# Edits to a nanobody against ribosomal protein bS16

The target is small ribosomal subunit protein bS16 from Nitrosomonas europaea.

Target sequence: MVVVRLARGGAKKRPFYSMVVADSRNRRDGKFIERVGFYNPRATGGEESLRIQMDRLTYWQSKGAQLSDTVSRLVKQFGRQQKAAQPQE

Starting nanobody binder, numbered sequentially along the chain: ELQLVESGGGLVQAGGSLTVSCAASGFTFSDSLLHWSRQAPGKERELVATIFGEGYRYYADTVKGRFTISRDNAKNTLYLQMNSLKPEDTAMYYCARHALRPGGNNYWGQGTQVTVSG

Predicted complex (target, then binder):
Amino acid sequence: MVVVRLARGGAKKRPFYSMVVADSRNRRDGKFIERVGFYNPRATGGEESLRIQMDRLTYWQSKGAQLSDTVSRLVKQFGRQQKAAQPQE
Amino acid sequence: ELQLVESGGGLVQAGGSLTVSCAASGFTFSDSLLHWSRQAPGKERELVATIFGEGYRYYADTVKGRFTISRDNAKNTLYLQMNSLKPEDTAMYYCARHALRPGGNNYWGQGTQVTVSG
């Protein structure tokens, strides 16, 4: 089964997560098919904390990929953040 | 029953405009990722535009500035306004819904044909 989930990377003290499409049988932080975004929980105000390539995410969902619980939350968060930023204030 | 039904396709001259619609039943838009995709003969289906959350919108580079995705939650209808149409926009246009929760269902419409001549 194809899933969209986070894969942990970065330094031990500064975790960084790639949002990846993977076969669910693979280890979480192992091989993946495609990276479609990232989540940096340690991002400061000038850094992006969350980016999602919506075209790639939507493509894989159209092929039956399931979102993990965490990715589902981050997609909703991404939508709220982008809506708030649309006025460019 | 959960359904998506597209309408509004047709023949239009290059440079013209057309709006396609997608009527939904059996689910709420607020917890959904909604999109339009298109498939031209002999090509793979490609994403055109997405709307989700509080109205965040994404557009493929090939349609940005010409197409507008919108929705009317009271009518449970998704729209794609297409302006400045080109012959390369000719395709079957599909609406789709993906749940933004684990285990939620995905739905596709049957498609509506848009043909741009000239």
């Amino acid at each position: 089964m194809v899933v969209v989930r986070l894969a942990r990377g970065g330094a031990k003290k500064r975790p960084f997560y790639s949002m990846v499409v993977a076969d669910s049988r693979n280890r979480r932080d192992g091989k993946f098919i495609e990276r479609v975004g990232f989540y940096n929980p340690r991002a400061t105000g000038g850094e992006e904390s969350l980016r999602i390539q919506m075209d790639r995410l939507t493509y894989w969902q159209s092929k039956g990929a399931q979102l993990s619980d965490t990715v589902s939350r981050l997609v909703k968060q991404f939508g709220r953040q982008q809506k708030a930023a649309q006025p460019q204030e | 029953e959960l359904q998506l039904v597209e309408s509004g396709g047709g023949l239009v001259q290059a440079g013209g405009s057309l709006t396609v619609s997608c009527a939904a039943s059996g689910f709420t838009f607020s917890d959904s990722l909604l999109h339009w995709s298109r498939q031209a003969p002999g090509k793979e289906r490609e994403l055109v535009a997405t709307i989700f959350g509080e109205g965040y919108r994404y557009y493929a580079d090939t349609v940005k500035g010409r197409f507008t995705i919108s929705r009317d939650n009271a009518k449970n209808t998704l729209y794609l306004q297409m302006n400045s149409l080109k012959p390369e926009d000719t395709a079957m246009y599909y609406c789709a819904r993906h749940a933004l929760r684990p285990g939620g269902n995905n739905y596709w419409g049957q498609g509506t044909q848009v043909t741009v001549s000239g």

Every structure and binding outcome described here is a computational prediction, not a measurement.

1. E54S/P102Y replaces binder Glu54 in CDR2, which contacts target Lys83, and binder Pro102 in CDR3, which rests against target Asp69. The variant is predicted to bind far more avidly than the starting design, and both edits are kept. Ser54 hydrogen-bonds to the backbone of target Gly79 and touches target Arg80, while Tyr102 still meets Asp69. A short hydroxyl side chain may fit closer to the helix, although neither edit is tested alone.

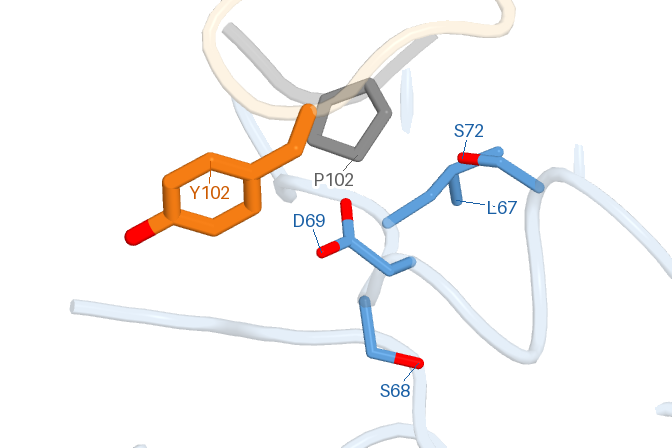
P102Y near target Leu67, Ser68, Asp69 and Ser72, with the old side chain gray, the new one orange and target residues blue. Each close-up shows one of several predicted models, with close polar atoms joined by dashes; the text follows the consensus of the predictions, so the two can differ.

2. L33Y/S54F/Y58P alters binder residues that touch target Val75, Gly79 and Met54, respectively. Should it be adopted, the target is expected to be held much more weakly. No reliable complex emerges. Phenylalanine cannot make the serine's hydrogen bond, and proline may distort the strand.

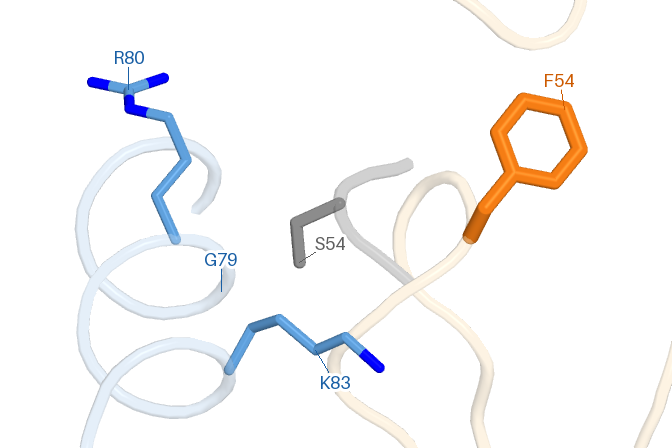
S54F laid onto the earlier design's pose, beside target Gly79, Arg80 and Lys83.

3. S54E/H98G/Y102P reverses both retained edits and removes the side chain of binder His98, which lies against target Gln61. With these edits, the modelled binder appears to bind far less tightly. The hydrogen bond to target Gly79 disappears, and Gly98 scarcely reaches Gln61. The reversions could account for the loss, leaving the glycine's share unclear.

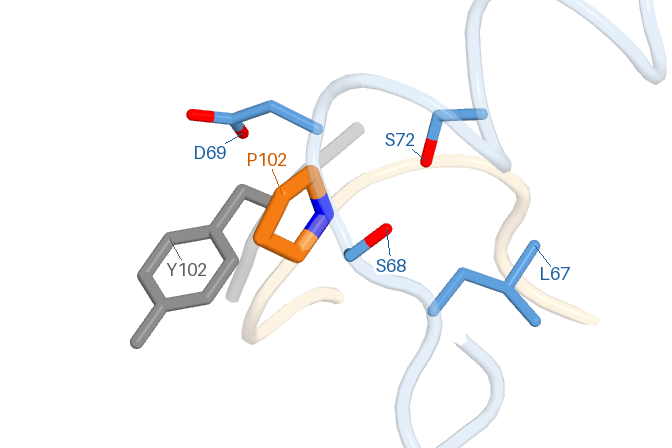
Y102P with target Leu67, Ser68, Asp69 and Ser72.

4. F52Y/Y56F/G103P changes binder Phe52, which contacts target Met54, Phe78 and Gly79; binder Tyr56, which contacts target Gly79, Gln82 and Lys83; and binder Gly103, which grazes target Gln66. The variant is predicted to bind far less avidly than the best design so far. Its placement is uncertain. An added hydroxyl may suit the nonpolar patch poorly, but the other edits could matter as much.

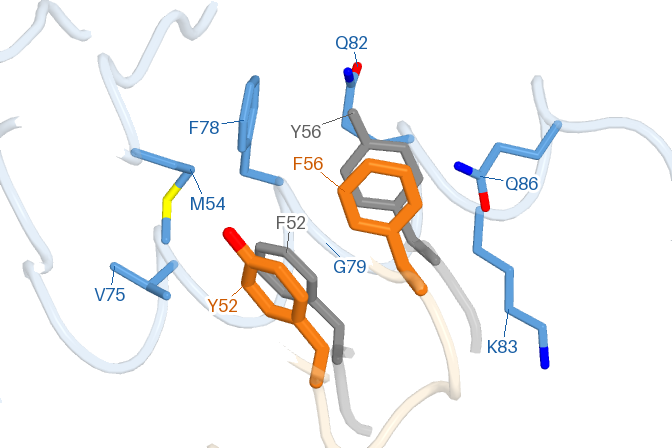
F52Y/Y56F with target Met54, Phe78, Gly79, Gln82 and Lys83.

5. S54E/H98D/Y102P repeats the two reversions, beside target Gly79 and Asp69, and puts aspartate where binder His98 meets target Gln61. Should it be adopted, a much weaker hold is predicted. No dependable contacts can be read, although the result is consistent with variant 3.

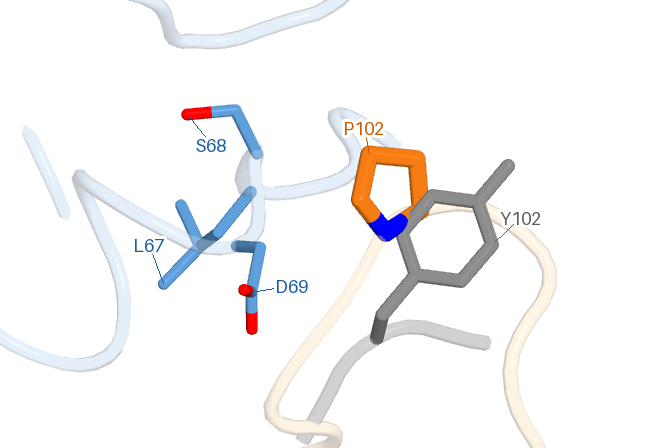
Y102P beside target Leu67, Ser68 and Asp69.

6. G55A/H98Q changes binder Gly55, which brushes target Lys83, and binder His98, which contacts target Gln61. With this pair, the binder is computed to bind far less tightly. It finds no well-defined position. The CDR2 turn may need glycine's flexibility, but the two effects cannot be separated.

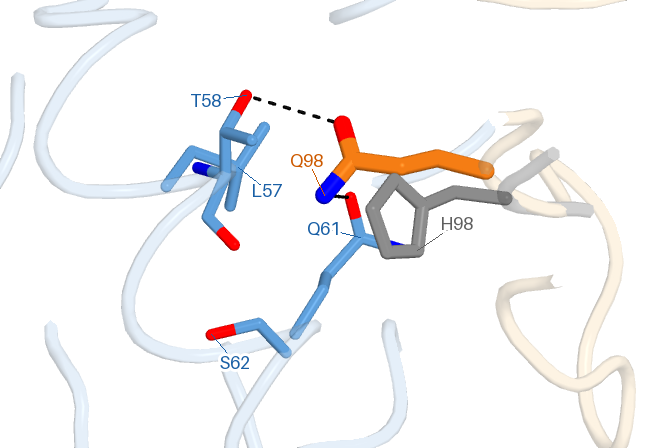
H98Q with target Leu57, Thr58, Gln61 and Ser62.

7. S54T/Y56Q replaces binder Ser54, bonded to target Gly79, and binder Tyr56, which lies across target Gly79, Gln82 and Lys83. The variant is expected to bind much less avidly than the best design so far. The interface is unresolved. Threonine's methyl group may crowd the helix, and glutamine lacks the ring's broad surface.

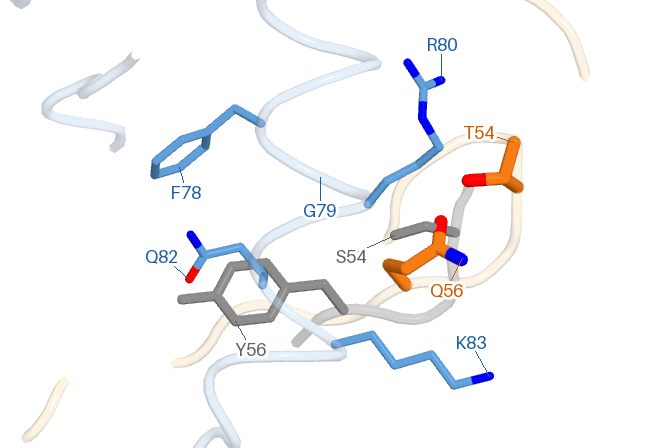
S54T/Y56Q with target Gly79, Arg80, Gln82 and Lys83.

8. G53S/H98A/N106T changes binder Gly53, which has no stable contact, and binder His98 and Asn106, which respectively touch target Gln61 and hydrogen-bond to its backbone. Should it be adopted, the target is predicted to be held more tightly, and all three edits are carried forward. Ser53 makes no lasting contact, and Ala98 and Thr106 only graze Gln61. However, binder Leu100 gains a backbone hydrogen bond to target Ser72, and binder Tyr102 touches target Gln66 and bonds backbone to backbone with target Leu67. The edits together may let CDR3 settle closer.

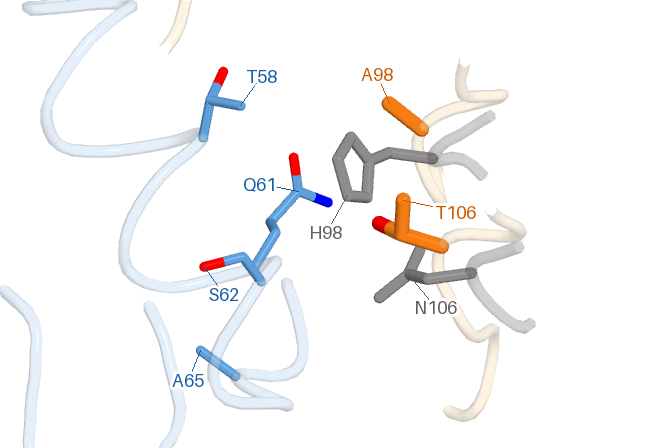
H98A/N106T with target Thr58, Gln61, Ser62 and Ala65.

9. Y56E/G104H replaces binder Tyr56, which spans target Gly79, Gln82, Lys83 and Gln86, and binder Gly104, whose backbone bonds to target Gln66. With these edits, the modelled binder appears to bind far less tightly. Glu56 touches target Gly79, Arg80 and Lys83, but binder Ser54 loses its hydrogen bond and His104 hardly reaches Gln66. An acid near basic residues apparently cannot offset disruption in both loops.

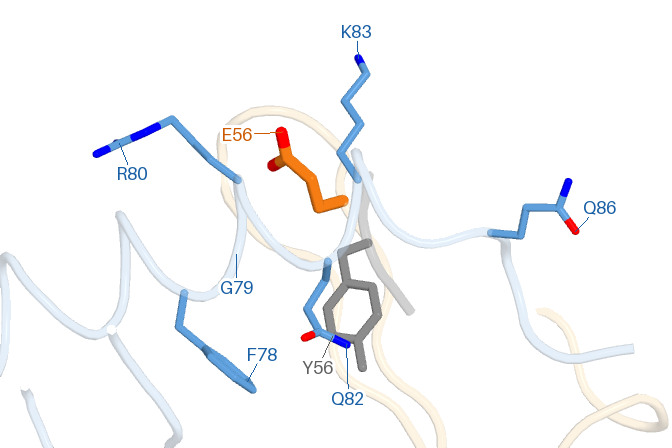
Y56E with target Gly79, Arg80, Gln82, Lys83 and Gln86.

10. F29V/G103L/N105K changes binder Phe29, which has no steady contact; binder Gly103, whose backbone bonds to target Gln66; and binder Asn105, which skims that glutamine. The variant is predicted to bind more avidly than the best design so far and replaces it. Leu103 keeps the bond and packs against target Met1 and Gln66, while Val29 and Lys105 make no persistent contacts. The leucine's added nonpolar surface is a plausible cause, though it is not tested alone.

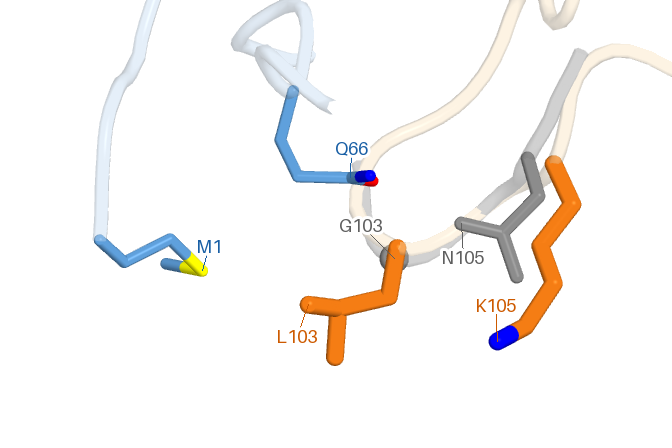
G103L/N105K with target Met1 and Gln66.

11. Y56H/L103K replaces binder Tyr56, on target Gly79, Gln82 and Lys83, and binder Leu103, on target Met1 and Gln66. Should it be adopted, the target is expected to be held much more weakly. His56 retains only Gln82, and Lys103 only its backbone bond. The smaller ring and the charged chain probably cover these surfaces less well.

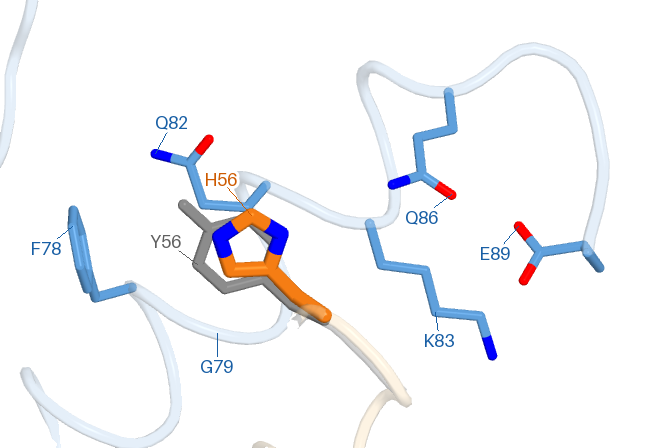
Y56H with target Phe78, Gly79, Gln82 and Lys83.

12. Y102P/L103G/T106S changes binder Tyr102 and Leu103, which both cover target Met1 and Gln66, and binder Thr106, which grazes target Gln61. With these edits, the binder is computed to bind less tightly. Pro102 touches target Asp69, but Gly103 and Ser106 make only glancing contacts, and backbone bonds to target Gln66 and Asp69 vanish. The larger side chains may help hold the loop in place.

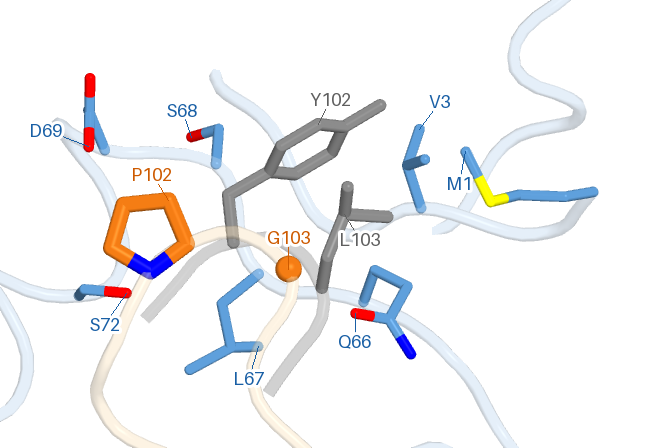
Y102P/L103G with target Met1, Gln66, Leu67 and Asp69.

13. H35K/S54Y/R101T alters binder His35, against target Thr58; binder Ser54, bonded to target Gly79; and binder Arg101, whose backbone bonds to target Ser72. The variant is predicted to bind far less avidly than the best design so far. No trustworthy arrangement is found. As in variant 2, a ring at position 54 may be too bulky.

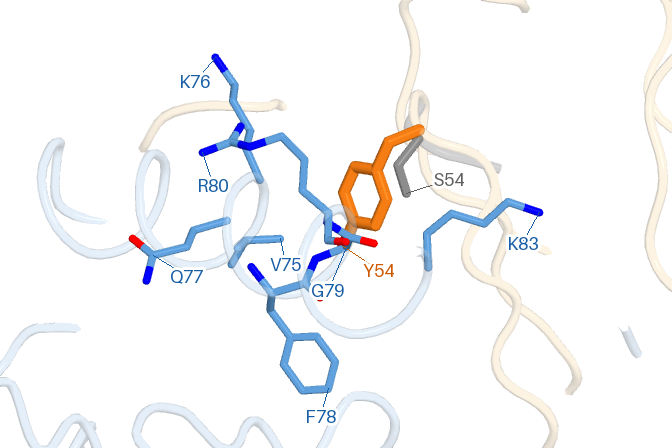
S54Y laid onto the earlier design's pose, near target Lys76, Gly79, Arg80 and Lys83.

14. S54E/Y102P/L103G reverts binder Ser54, bonded to target Gly79, and the two binder residues covering target Met1 and Gln66. Should it be adopted, a weaker hold is predicted. Glu54 still touches target Arg80 and Lys83, Pro102 meets target Asp69, and Gly103 keeps its backbone bond. Losing the Gly79 bond and the packing around Met1 probably contributes.

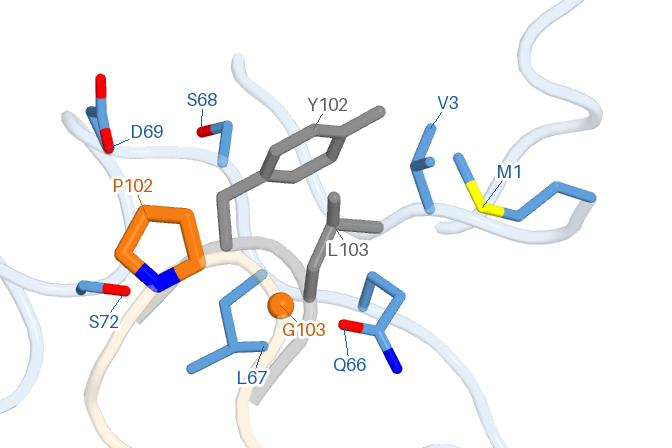
Y102P/L103G beside target Met1, Val3, Gln66 and Asp69.

15. F52R/R57Y/G104S replaces binder Phe52, on target Met54, Phe78 and Gly79; binder Arg57, salt-bridged to target Glu89; and binder Gly104, bonded to target Gln66. With these edits, the modelled binder appears to bind much less tightly. Its orientation is undetermined. Placing a charge on a nonpolar patch and removing a salt bridge could both be costly.

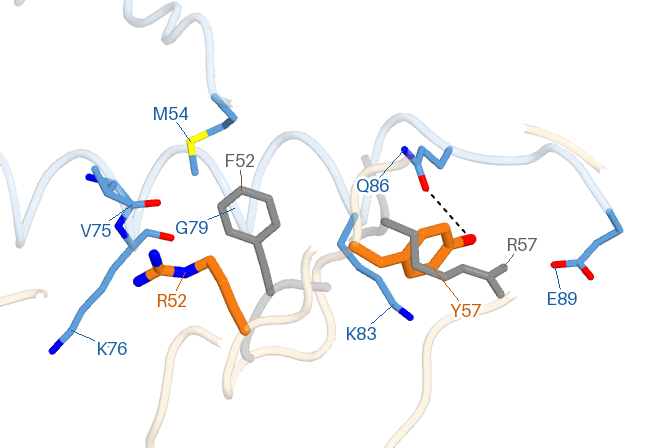
F52R/R57Y with target Met54, Val75, Gly79, Gln86 and Glu89.

16. S54D/L100V/R101Y changes binder Ser54, bonded to target Gly79, and binder Leu100 and Arg101, whose backbones bond to target Ser72. The variant is expected to bind less avidly than the best design so far. Asp54 touches target Arg80, Val100 keeps target Val75 and Lys76, and Tyr101 meets Lys76. All three hydrogen bonds are lost, as are the contacts of binder Tyr102, suggesting that CDR3 shifts.

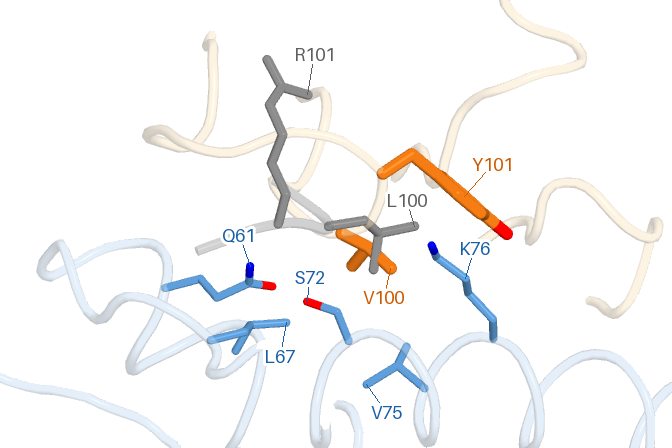
L100V/R101Y with target Ser72, Val75 and Lys76.

The best design overall is variant 10, which carries F29V/G53S/E54S/H98A/P102Y/G103L/N105K/N106T and is predicted to bind far more tightly than the starting design.

Final sequence: ELQLVESGGGLVQAGGSLTVSCAASGFTVSDSLLHWSRQAPGKERELVATIFSSGYRYYADTVKGRFTISRDNAKNTLYLQMNSLKPEDTAMYYCARAALRYLGKTYWGQGTQVTVSG

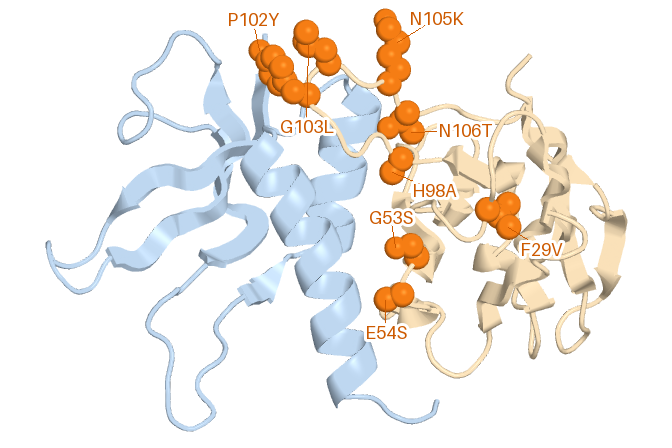
The final complex, with the target pale blue, the binder pale orange and side chains that differ from the start as orange spheres.

In CDR2, the predictions favor a nonpolar ring at binder position 52 against target Met54 and Phe78, a small hydrogen-bonding serine at 54 beside target Gly79, and tyrosine at 56 across target Gln82 and Lys83. Binder Arg57 and Glu44 add salt bridges to target Glu89 and Lys63, respectively, while binder His35, Leu47 and Trp108 rest on the helix bearing target Thr58 and Ser62.

In CDR3, they favor a loop whose backbone, from binder positions 99 to 104, bonds to target Gln61, Gln66, Asp69 and Ser72. This arrangement comes with compact binder Ala98 and Thr106, binder Leu100 against target Val75 and Lys76, and large, uncharged binder Tyr102 and Leu103 over target Met1 and Gln66.

The predictions disfavor variants with larger or acidic residues at binder position 54, replacements of binder Phe52, Tyr56 or Gly104, proline at 102, or glycine, proline or lysine at 103. Because every variant combines edits, each of these single-position preferences remains an inference.